Student: The target is a bacterial GIY-YIG domain-containing protein.

Target sequence: MKKGRKREWAVYILRCGDGSLYTGIAKDVAARVERHRRGKGAAYTRTHLPVRLVYQEPRRTRSSALIREAQIKRMSRSSKKKMICGRYAGIDKIQN

Starting nanobody sequence: EVQLVESGGGVVQPGRSLRLSCAASGFTISDYNMHWVRQAPGKGLEWIGNIFTYGDTLYNPSLKSLVTISRDDSTNTLYLQMNSLRAEDTAIYYCARTGPVGTYGGRDQVSWGKGTLVTVSS

The two are predicted to dock like this:
């Protein structure tokens, strides 16, 4: 793999104070989450504090991250929770 | 060292309820996403559900009405309540730990318990 790649784009999900799930993109997810926590993030998260990071997914480019963000925003809450749960939600489809 | 030890299994009659426990050591249970998984004889793994770090739960749709996952942070213990047990619920039941933040296709490490056998038989 190539060395020297410090930050990739990521798609991330926050759990907000009202239980809602907020999707965004960033190159530095930790810094972006901190901005949300301090009320310096998006308008939605400023009014739904506190927030907690529950999912992140690296993407190589901003365009890929934007496409993925749009896909995730279209998902139902149930589908998002399955995705956050990870490959173990897929275990319920074990082939016999 | 991370350890997960399931208990509460045994022989139970159909229609009865059973609560399984998973005692965790080496980490704080509320810092991680925790799961219950089962394996019936001769079958693959079947995911039962999870409890997220924040206390939300998600269940296998096939089992949703029959199971409840909870945890007790003061005893560092995960629970699985199973109701209306049937013969097809006979399986080894495992608890499992995954990371505090979900990742798609990531290299998340899974820690498994040893399992506890539940046999539903008249």
């Amino acid at each position: 793999m190539k060395k020297g790649r410090k930050r990739e784009w990521a798609v991330y999900i926050l759990r907000c104070g009202d239980g809602s799930l907020y999707t965004g993109i960033a190159k530095d997810v930790a810094a972006r989450v901190e901005r949300h926590r301090r009320g310096k993030g998006a308008a939605y998260t400023r009014t739904h504090l506190p927030v907690r990071l529950v999912y992140q997914e690296p993407r190589r480019t901003r365009s890929s991250a934007l496409i993925r963000e749009a896909q995730i925003k279209r998902m139902s809450r149930s589908s998002k929770k399955k995705m956050i749960c990870g490959r173990y939600a897929g275990i319920d489809k074990i082939q016999n | 060292e991370v350890q997960l030890v399931e208990s509460g299994g045994g022989v139970v009659q159909p229609g009865r309820s059973l609560r399984l426990s998973c005692a965790a050591s080496g980490f704080t249970i509320s810092d991680y996403n925790m799961h219950w998984v089962r394996q019936a004889p001769g079958k693959g793994l079947e995911w039962i559900g999870n409890i997220f770090t924040y206390g939300d739960t998600l269940y296998n749709p096939s089992l949703k009405s029959l199971v409840t996952i909870s945890r007790d942070d003061s005893t560092n213990t995960l629970y699985l309540q199973m109701n209306s047990l049937r013969a097809e619920d006979t399986a080894i039941y495992y608890c499992a730990r995954t990371g505090p933040v979900g990742t798609y296709g990531g290299r998340d490490q899974v820690s498994w318990g040893k399992g506890t056998l539940v046999t539903v038989s008249s």

Tutor: All the structures and binding outcomes here are computational estimates, and none has been measured.

Student: Numbering each chain sequentially, what does T53W do in the nanobody's CDR2?

Tutor: It is predicted to be very harmful. The binder's Thr53 only grazes the target's Arg52, and with tryptophan there is no reliable model of the complex, so contacts cannot explain the loss. The starting design stays.

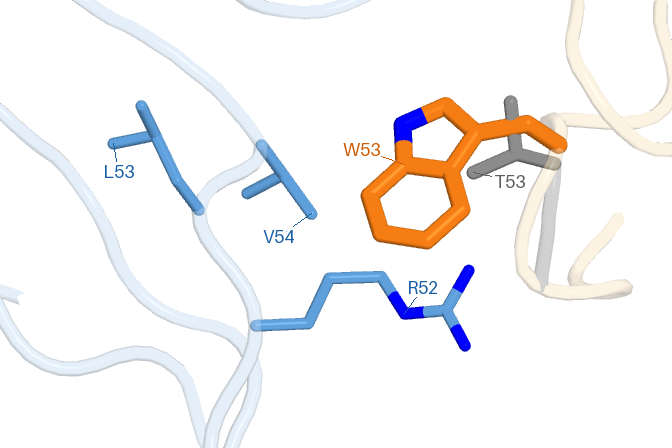
T53W laid onto the earlier pose near target Arg52, Leu53 and Val54, with the old side chain gray, the new one orange and target residues blue. These views use one predicted model apiece and draw its polar contacts as dashes; the description keeps to bonds found in a majority of the models.

Student: What about D108R, in CDR3?

Tutor: The calculation disfavors it. The binder's Asp108 has no lasting contact with the target, and the charge reversal leaves the nanobody's placement uncertain, with no evident cause. We keep the starting design.

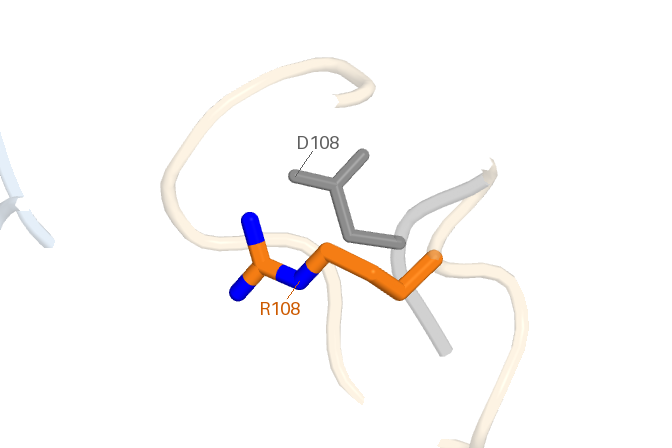
D108R laid onto the earlier pose, with no target residue near enough to draw.

Student: And G102F, also in CDR3?

Tutor: That is predicted to be helpful, and it becomes the best design so far. The binder's Gly102 forms backbone-to-backbone hydrogen bonds with the target's Val54 and Gln56. Phenylalanine keeps them and lays its ring against target Tyr55 and Gly86, while the binder's Thr103 gains packing and a hydrogen bond with target Gln56. The ring probably fills space that glycine leaves empty, and a less flexible backbone may steady the loop.

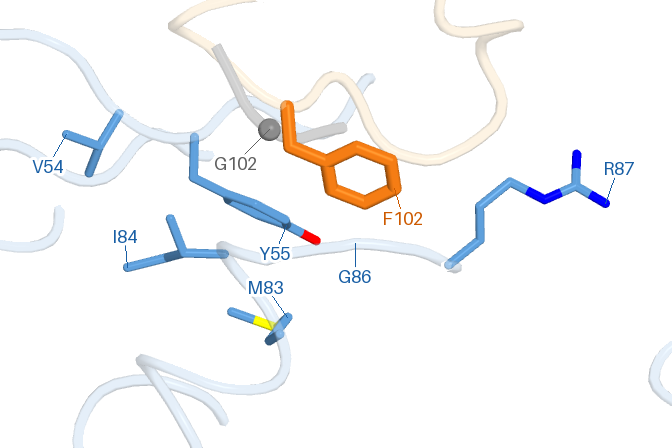
G102F with target Val54, Tyr55, Ile84 and Gly86.

Student: How does T53W fare with Phe102 in place?

Tutor: Here it is predicted to stabilize the complex, and it is carried forward. The binder's Thr53, which now hydrogen-bonds to the target's Arg52, gives way to a broad ring resting on target Arg52 and Val54, and the pose shifts. Since the same mutation is disfavored in the starting design, tryptophan may pay off only once CDR3 is better anchored.

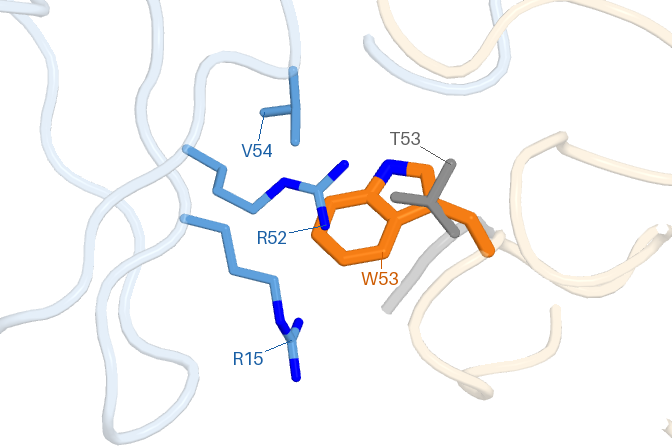
T53W with target Arg15, Arg52 and Val54.

Student: What if that ring changes, with W53Y?

Tutor: The calculation strongly disfavors it. Tyrosine still lies against the target's Arg52 and Val54 and adds a hydrogen bond to the backbone of target Leu53, while the binder's Tyr54 gains contact with target Val54. These contacts don't explain the loss, though tryptophan's larger surface may matter. Trp53 stays.

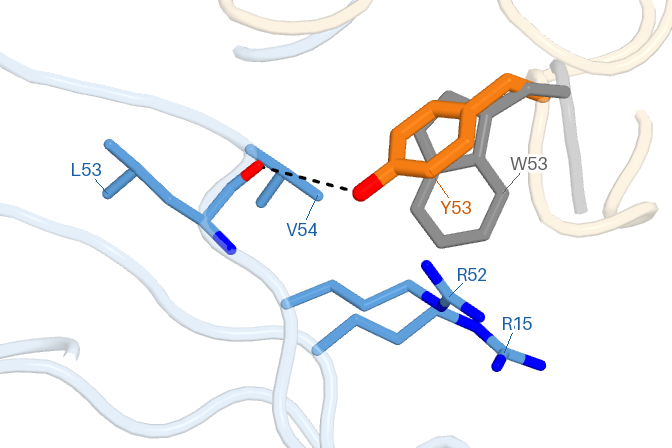
W53Y with target Arg15, Arg52, Leu53 and Val54.

Student: Further along CDR2, what does D56S do?

Tutor: It is predicted to be harmless, with no real gain. The binder's Asp56 forms a salt bridge with the target's Arg15, whereas serine hydrogen-bonds to target Lys81. The binder's Val37 also picks up target Ile94. The exchanges may roughly cancel, and the best design so far keeps Asp56.

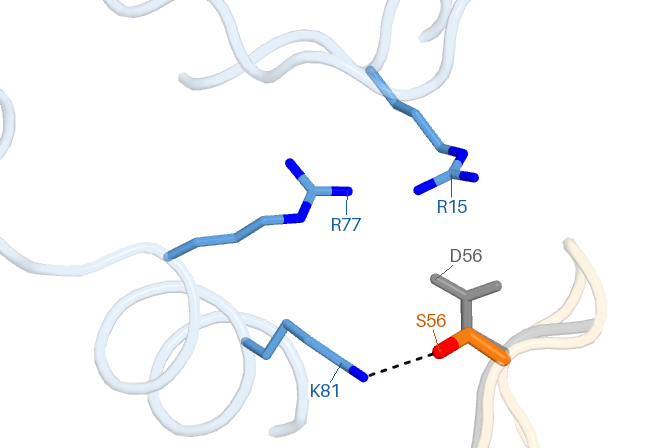
D56S with target Arg15, Arg77 and Lys81.

Student: And Y54N, in the same loop?

Tutor: It is predicted to destabilize the complex greatly, so it is dropped. The binder's Tyr54 leans on the target's Arg15, and the asparagine variant cannot be placed reliably. An aromatic ring offers arginine a broad face, which a short amide probably cannot replace.

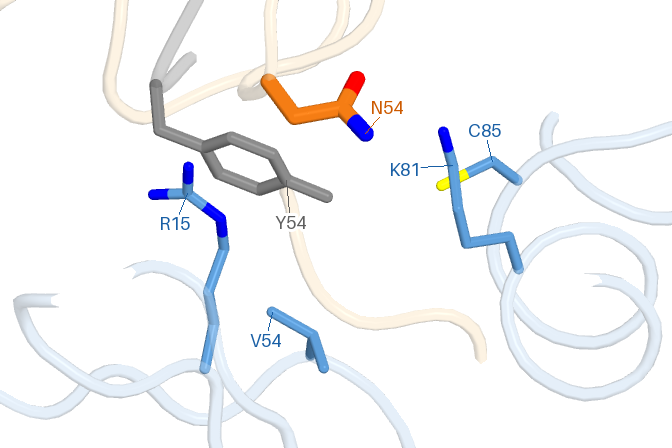
Y54N with target Arg15, Val54, Lys81 and Cys85.

Student: What happens with F102Y+D108R, both in CDR3?

Tutor: The pair is favored by the calculation and becomes the best design so far. The binder's Tyr102 retains phenylalanine's backbone bonds and packing, and also reaches the target's Ile84 and Ala89. Where Asp108 has no steady partner, Arg108 hydrogen-bonds to the backbone of target Cys85 and Gly86 and lies against Gly86 and Ala89. The binder's framework Leu45 also meets target Ile94.

Arginine plausibly suits this spot because a target helix ends here, and such ends offer free backbone carbonyls. Still, neither mutation can take the credit alone, and D108R by itself is disfavored in the starting design.

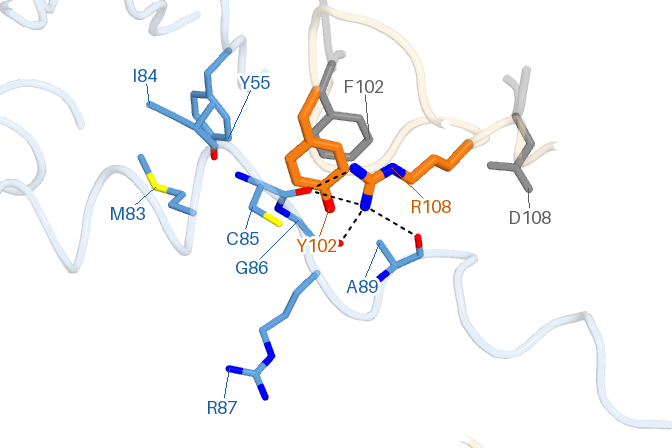
F102Y+D108R with target Tyr55, Ile84, Cys85, Gly86 and Ala89.

Student: Back in CDR2, how does W53I compare?

Tutor: It is predicted to be very harmful, and Trp53 stays. Tryptophan covers the target's Arg52 and Val54, while isoleucine yields no dependable pose. Being hydrophobic is apparently not enough at this position.

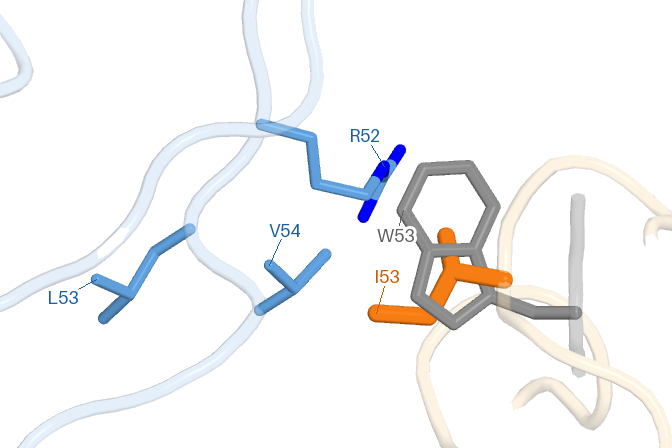
W53I with target Arg52, Leu53 and Val54.

Student: What does Y102D do in CDR3?

Tutor: The calculation disfavors it heavily, so Tyr102 stays. That tyrosine links the target's strand around Tyr55 with its Ile84, Gly86 and Ala89. Aspartate gives no trustworthy model, perhaps because it removes the ring and brings a charge to a largely nonpolar patch.

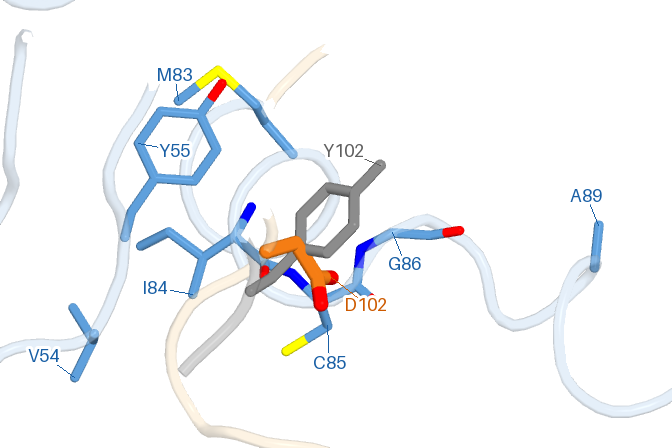
Y102D with target Val54, Tyr55, Ile84, Gly86 and Ala89.

Student: And T98S+Y102E, in that same loop?

Tutor: Together they are predicted to destabilize the complex severely, and neither is kept. The binder's Thr98 only brushes target Ile91, and serine has no steady contact. Glu102 preserves the backbone bonds and still touches target Ile84, but loses Tyr55, Gly86 and Ala89. The binder's Arg108 also lets go of target Gly86, and its Phe52 of target Ile84. Losing the ring seems the likelier cause, though T98S may contribute.

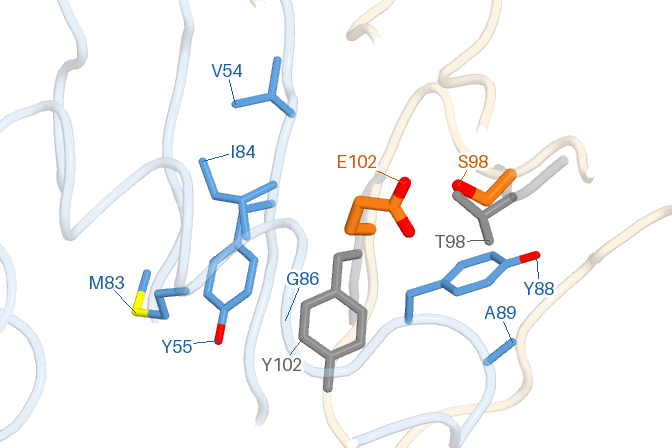
T98S+Y102E with target Tyr55, Ile84, Gly86, Tyr88 and Ala89.

Student: What about N50W, at the start of CDR2?

Tutor: It is strongly disfavored, and Asn50 stays. Either side chain touches the target's Cys85, but with tryptophan the binder's Trp47 loses target Cys85 and Arg87, and its Leu45 loses target Ile94. The added bulk seems to push the neighboring framework off the target.

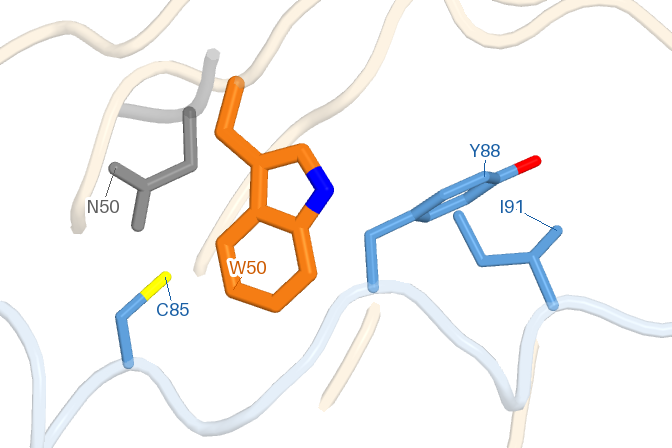
N50W with target Cys85, Tyr88 and Ile91.

Student: How does H35T+W53E do, across CDR1 and CDR2?

Tutor: This variant is predicted to be very harmful and is set aside. It replaces the binder's His35, which rests on target Ile91, and Trp53, which rests on target Arg52 and Val54. No reliable pose emerges, so the loss cannot be divided between the mutations.

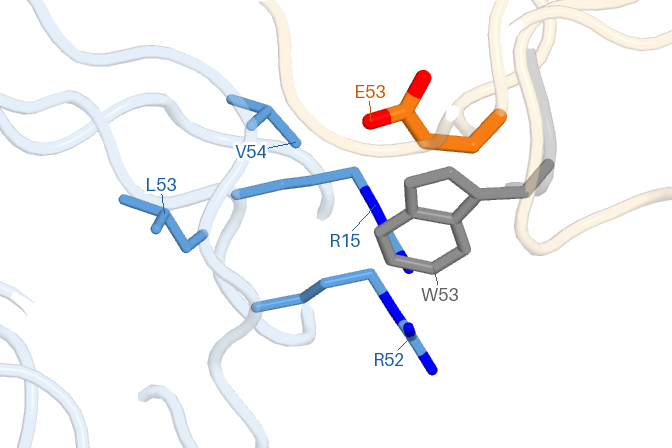
The W53E mutation of H35T+W53E, with target Arg15, Arg52, Leu53 and Val54.

Student: And T57Y, in CDR2?

Tutor: The calculation disfavors it, so Thr57 stays. Both residues hydrogen-bond to the target's Lys81 through their backbone, and the ring adds no contact. Elsewhere the binder's Arg108 slips off target Ala89, but how the mutation would cause that is unclear.

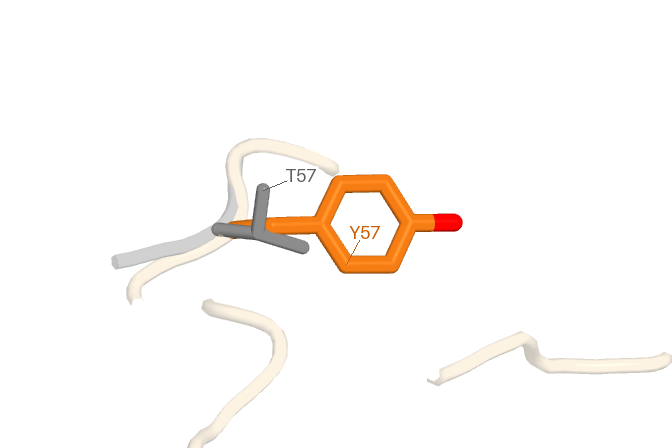
T57Y, with no target residue near enough to draw.

Student: What does R108I do in CDR3?

Tutor: It is predicted to destabilize the complex greatly and is not kept. Isoleucine touches the target's Gly86 and Gly90, but its side chain cannot make arginine's hydrogen bonds to the backbone of target Cys85 and Gly86. The binder's Asn50 also loses target Cys85, and its Tyr102 loses target Ala89. Nonpolar contact seems a poor substitute for those bonds.

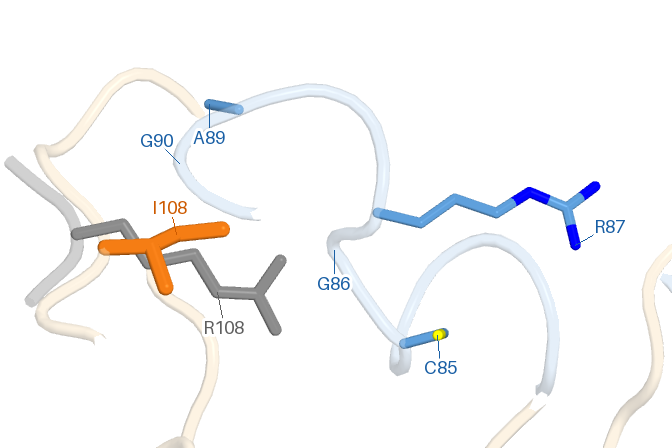
R108I with target Cys85, Gly86, Ala89 and Gly90.

Student: What about the CDR3 neighbors, Y102G+T103D?

Tutor: That pair is heavily disfavored by the calculation, and both are dropped. Glycine removes the binder's Tyr102 ring, while aspartate replaces Thr103, which touches and hydrogen-bonds to the target's Gln56. The variant has no dependable pose. The result fits a need for a ring at 102, but either mutation could contribute.

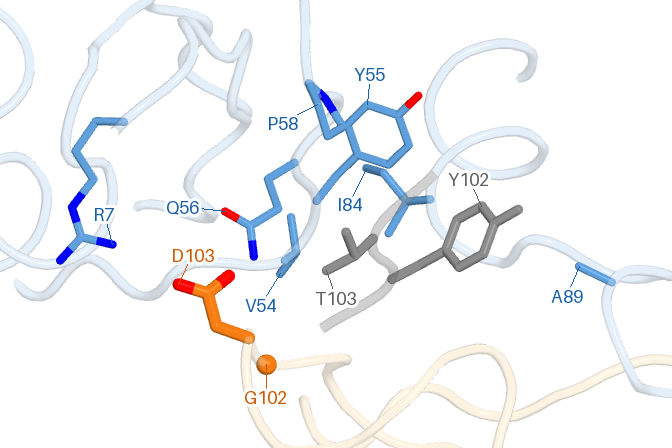
Y102G+T103D laid onto the earlier pose, with target Val54, Tyr55, Gln56, Ile84 and Ala89.

Student: How does R108V compare?

Tutor: Valine is predicted to be very harmful, so Arg108 stays. It merely grazes the target's Gln95, with none of arginine's bonds to the helix end. The binder's Leu45, Trp47 and Asn50 also lose target Ile94, Arg87 and Cys85, respectively. This suggests that arginine helps seat the surrounding interface.

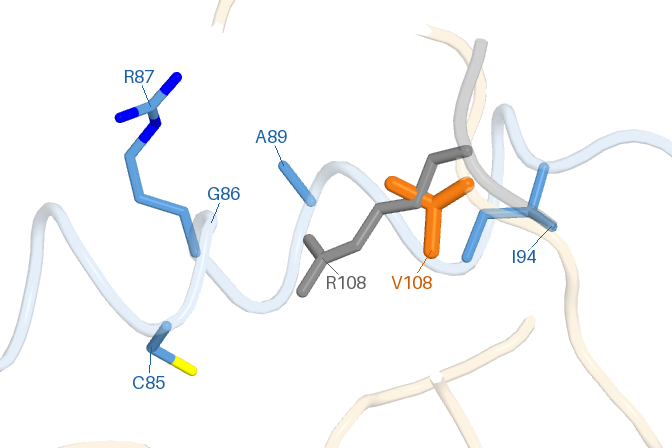
R108V with target Cys85, Gly86, Arg87, Ala89 and Ile94.

Student: And W53E on its own?

Tutor: The calculation strongly disfavors it, and Trp53 stays. Glutamate still lies against the target's Arg52 and even forms a salt bridge with it, but both this position and the binder's Val101 lose target Val54. Pairing charges apparently cannot make up for tryptophan's broad surface.

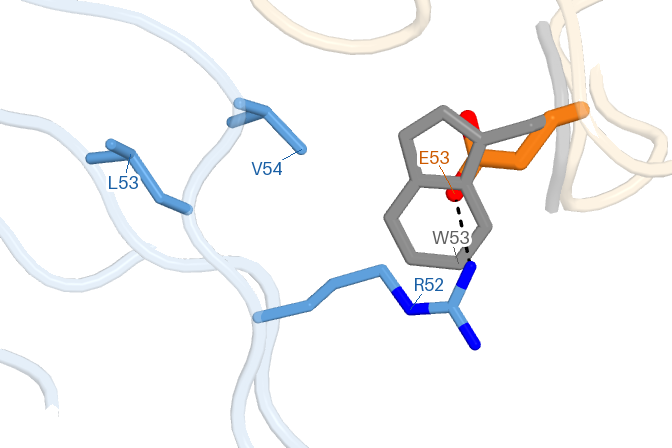
W53E with target Arg52, Leu53 and Val54.

Student: What happens with R108H?

Tutor: It is predicted to be harmful, though less so than isoleucine or valine, and Arg108 stays. Histidine holds no steady target contact, and the binder's Tyr102 loses target Ala89. Histidine can donate hydrogen bonds, but is probably too short to reach the backbone of target Cys85 and Gly86 as arginine does.

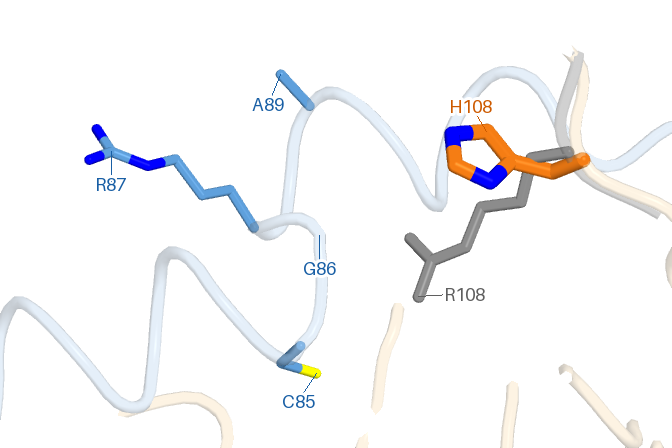
R108H with target Cys85, Gly86, Arg87 and Ala89.

Student: Which design is best overall?

Tutor: The one carrying T53W+G102Y+D108R, which the calculation favors by a large margin over the start, with a confidently modelled interface.

Its sequence is: EVQLVESGGGVVQPGRSLRLSCAASGFTISDYNMHWVRQAPGKGLEWIGNIFWYGDTLYNPSLKSLVTISRDDSTNTLYLQMNSLRAEDTAIYYCARTGPVYTYGGRRQVSWGKGTLVTVSS

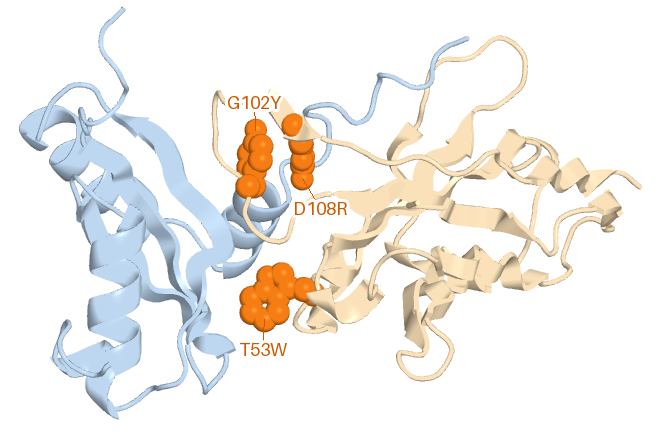
The whole final complex, with the target pale blue, the binder pale orange and the side chains changed by T53W+G102Y+D108R as orange spheres.

Student: So what does this target want from a binder?

Tutor: The predictions favor a CDR3 that pairs its backbone with the target's Val54 and Gln56 and carries an aromatic ring at binder position 102, where tyrosine spans target Tyr55, Ile84, Gly86 and Ala89. Alongside that tyrosine, they favor arginine at 108, a long hydrogen-bond donor that reaches the backbone of target Cys85 and Gly86.

In CDR2 they favor tryptophan at 53, against target Arg52 and Val54, and tyrosine at 54, against target Arg15. Around these, the binder's Trp47, Asn50, Phe52 and Leu58 gather on target Cys85, and its framework Leu45, Tyr94 and Trp112 meet the target loop around Ile91 and Ile94. Binder position 56 accepts either aspartate or serine.

The predictions argue against tryptophan at binder position 50, tyrosine at 57, asparagine at 54, acidic residues or glycine at 102, and smaller replacements at 53 or 108. A new hydrogen bond or salt bridge does not ensure a predicted gain. Context matters too: Trp53 and Arg108 are each disfavored alone in the starting design, and appear in favored variants only with an aromatic ring at 102.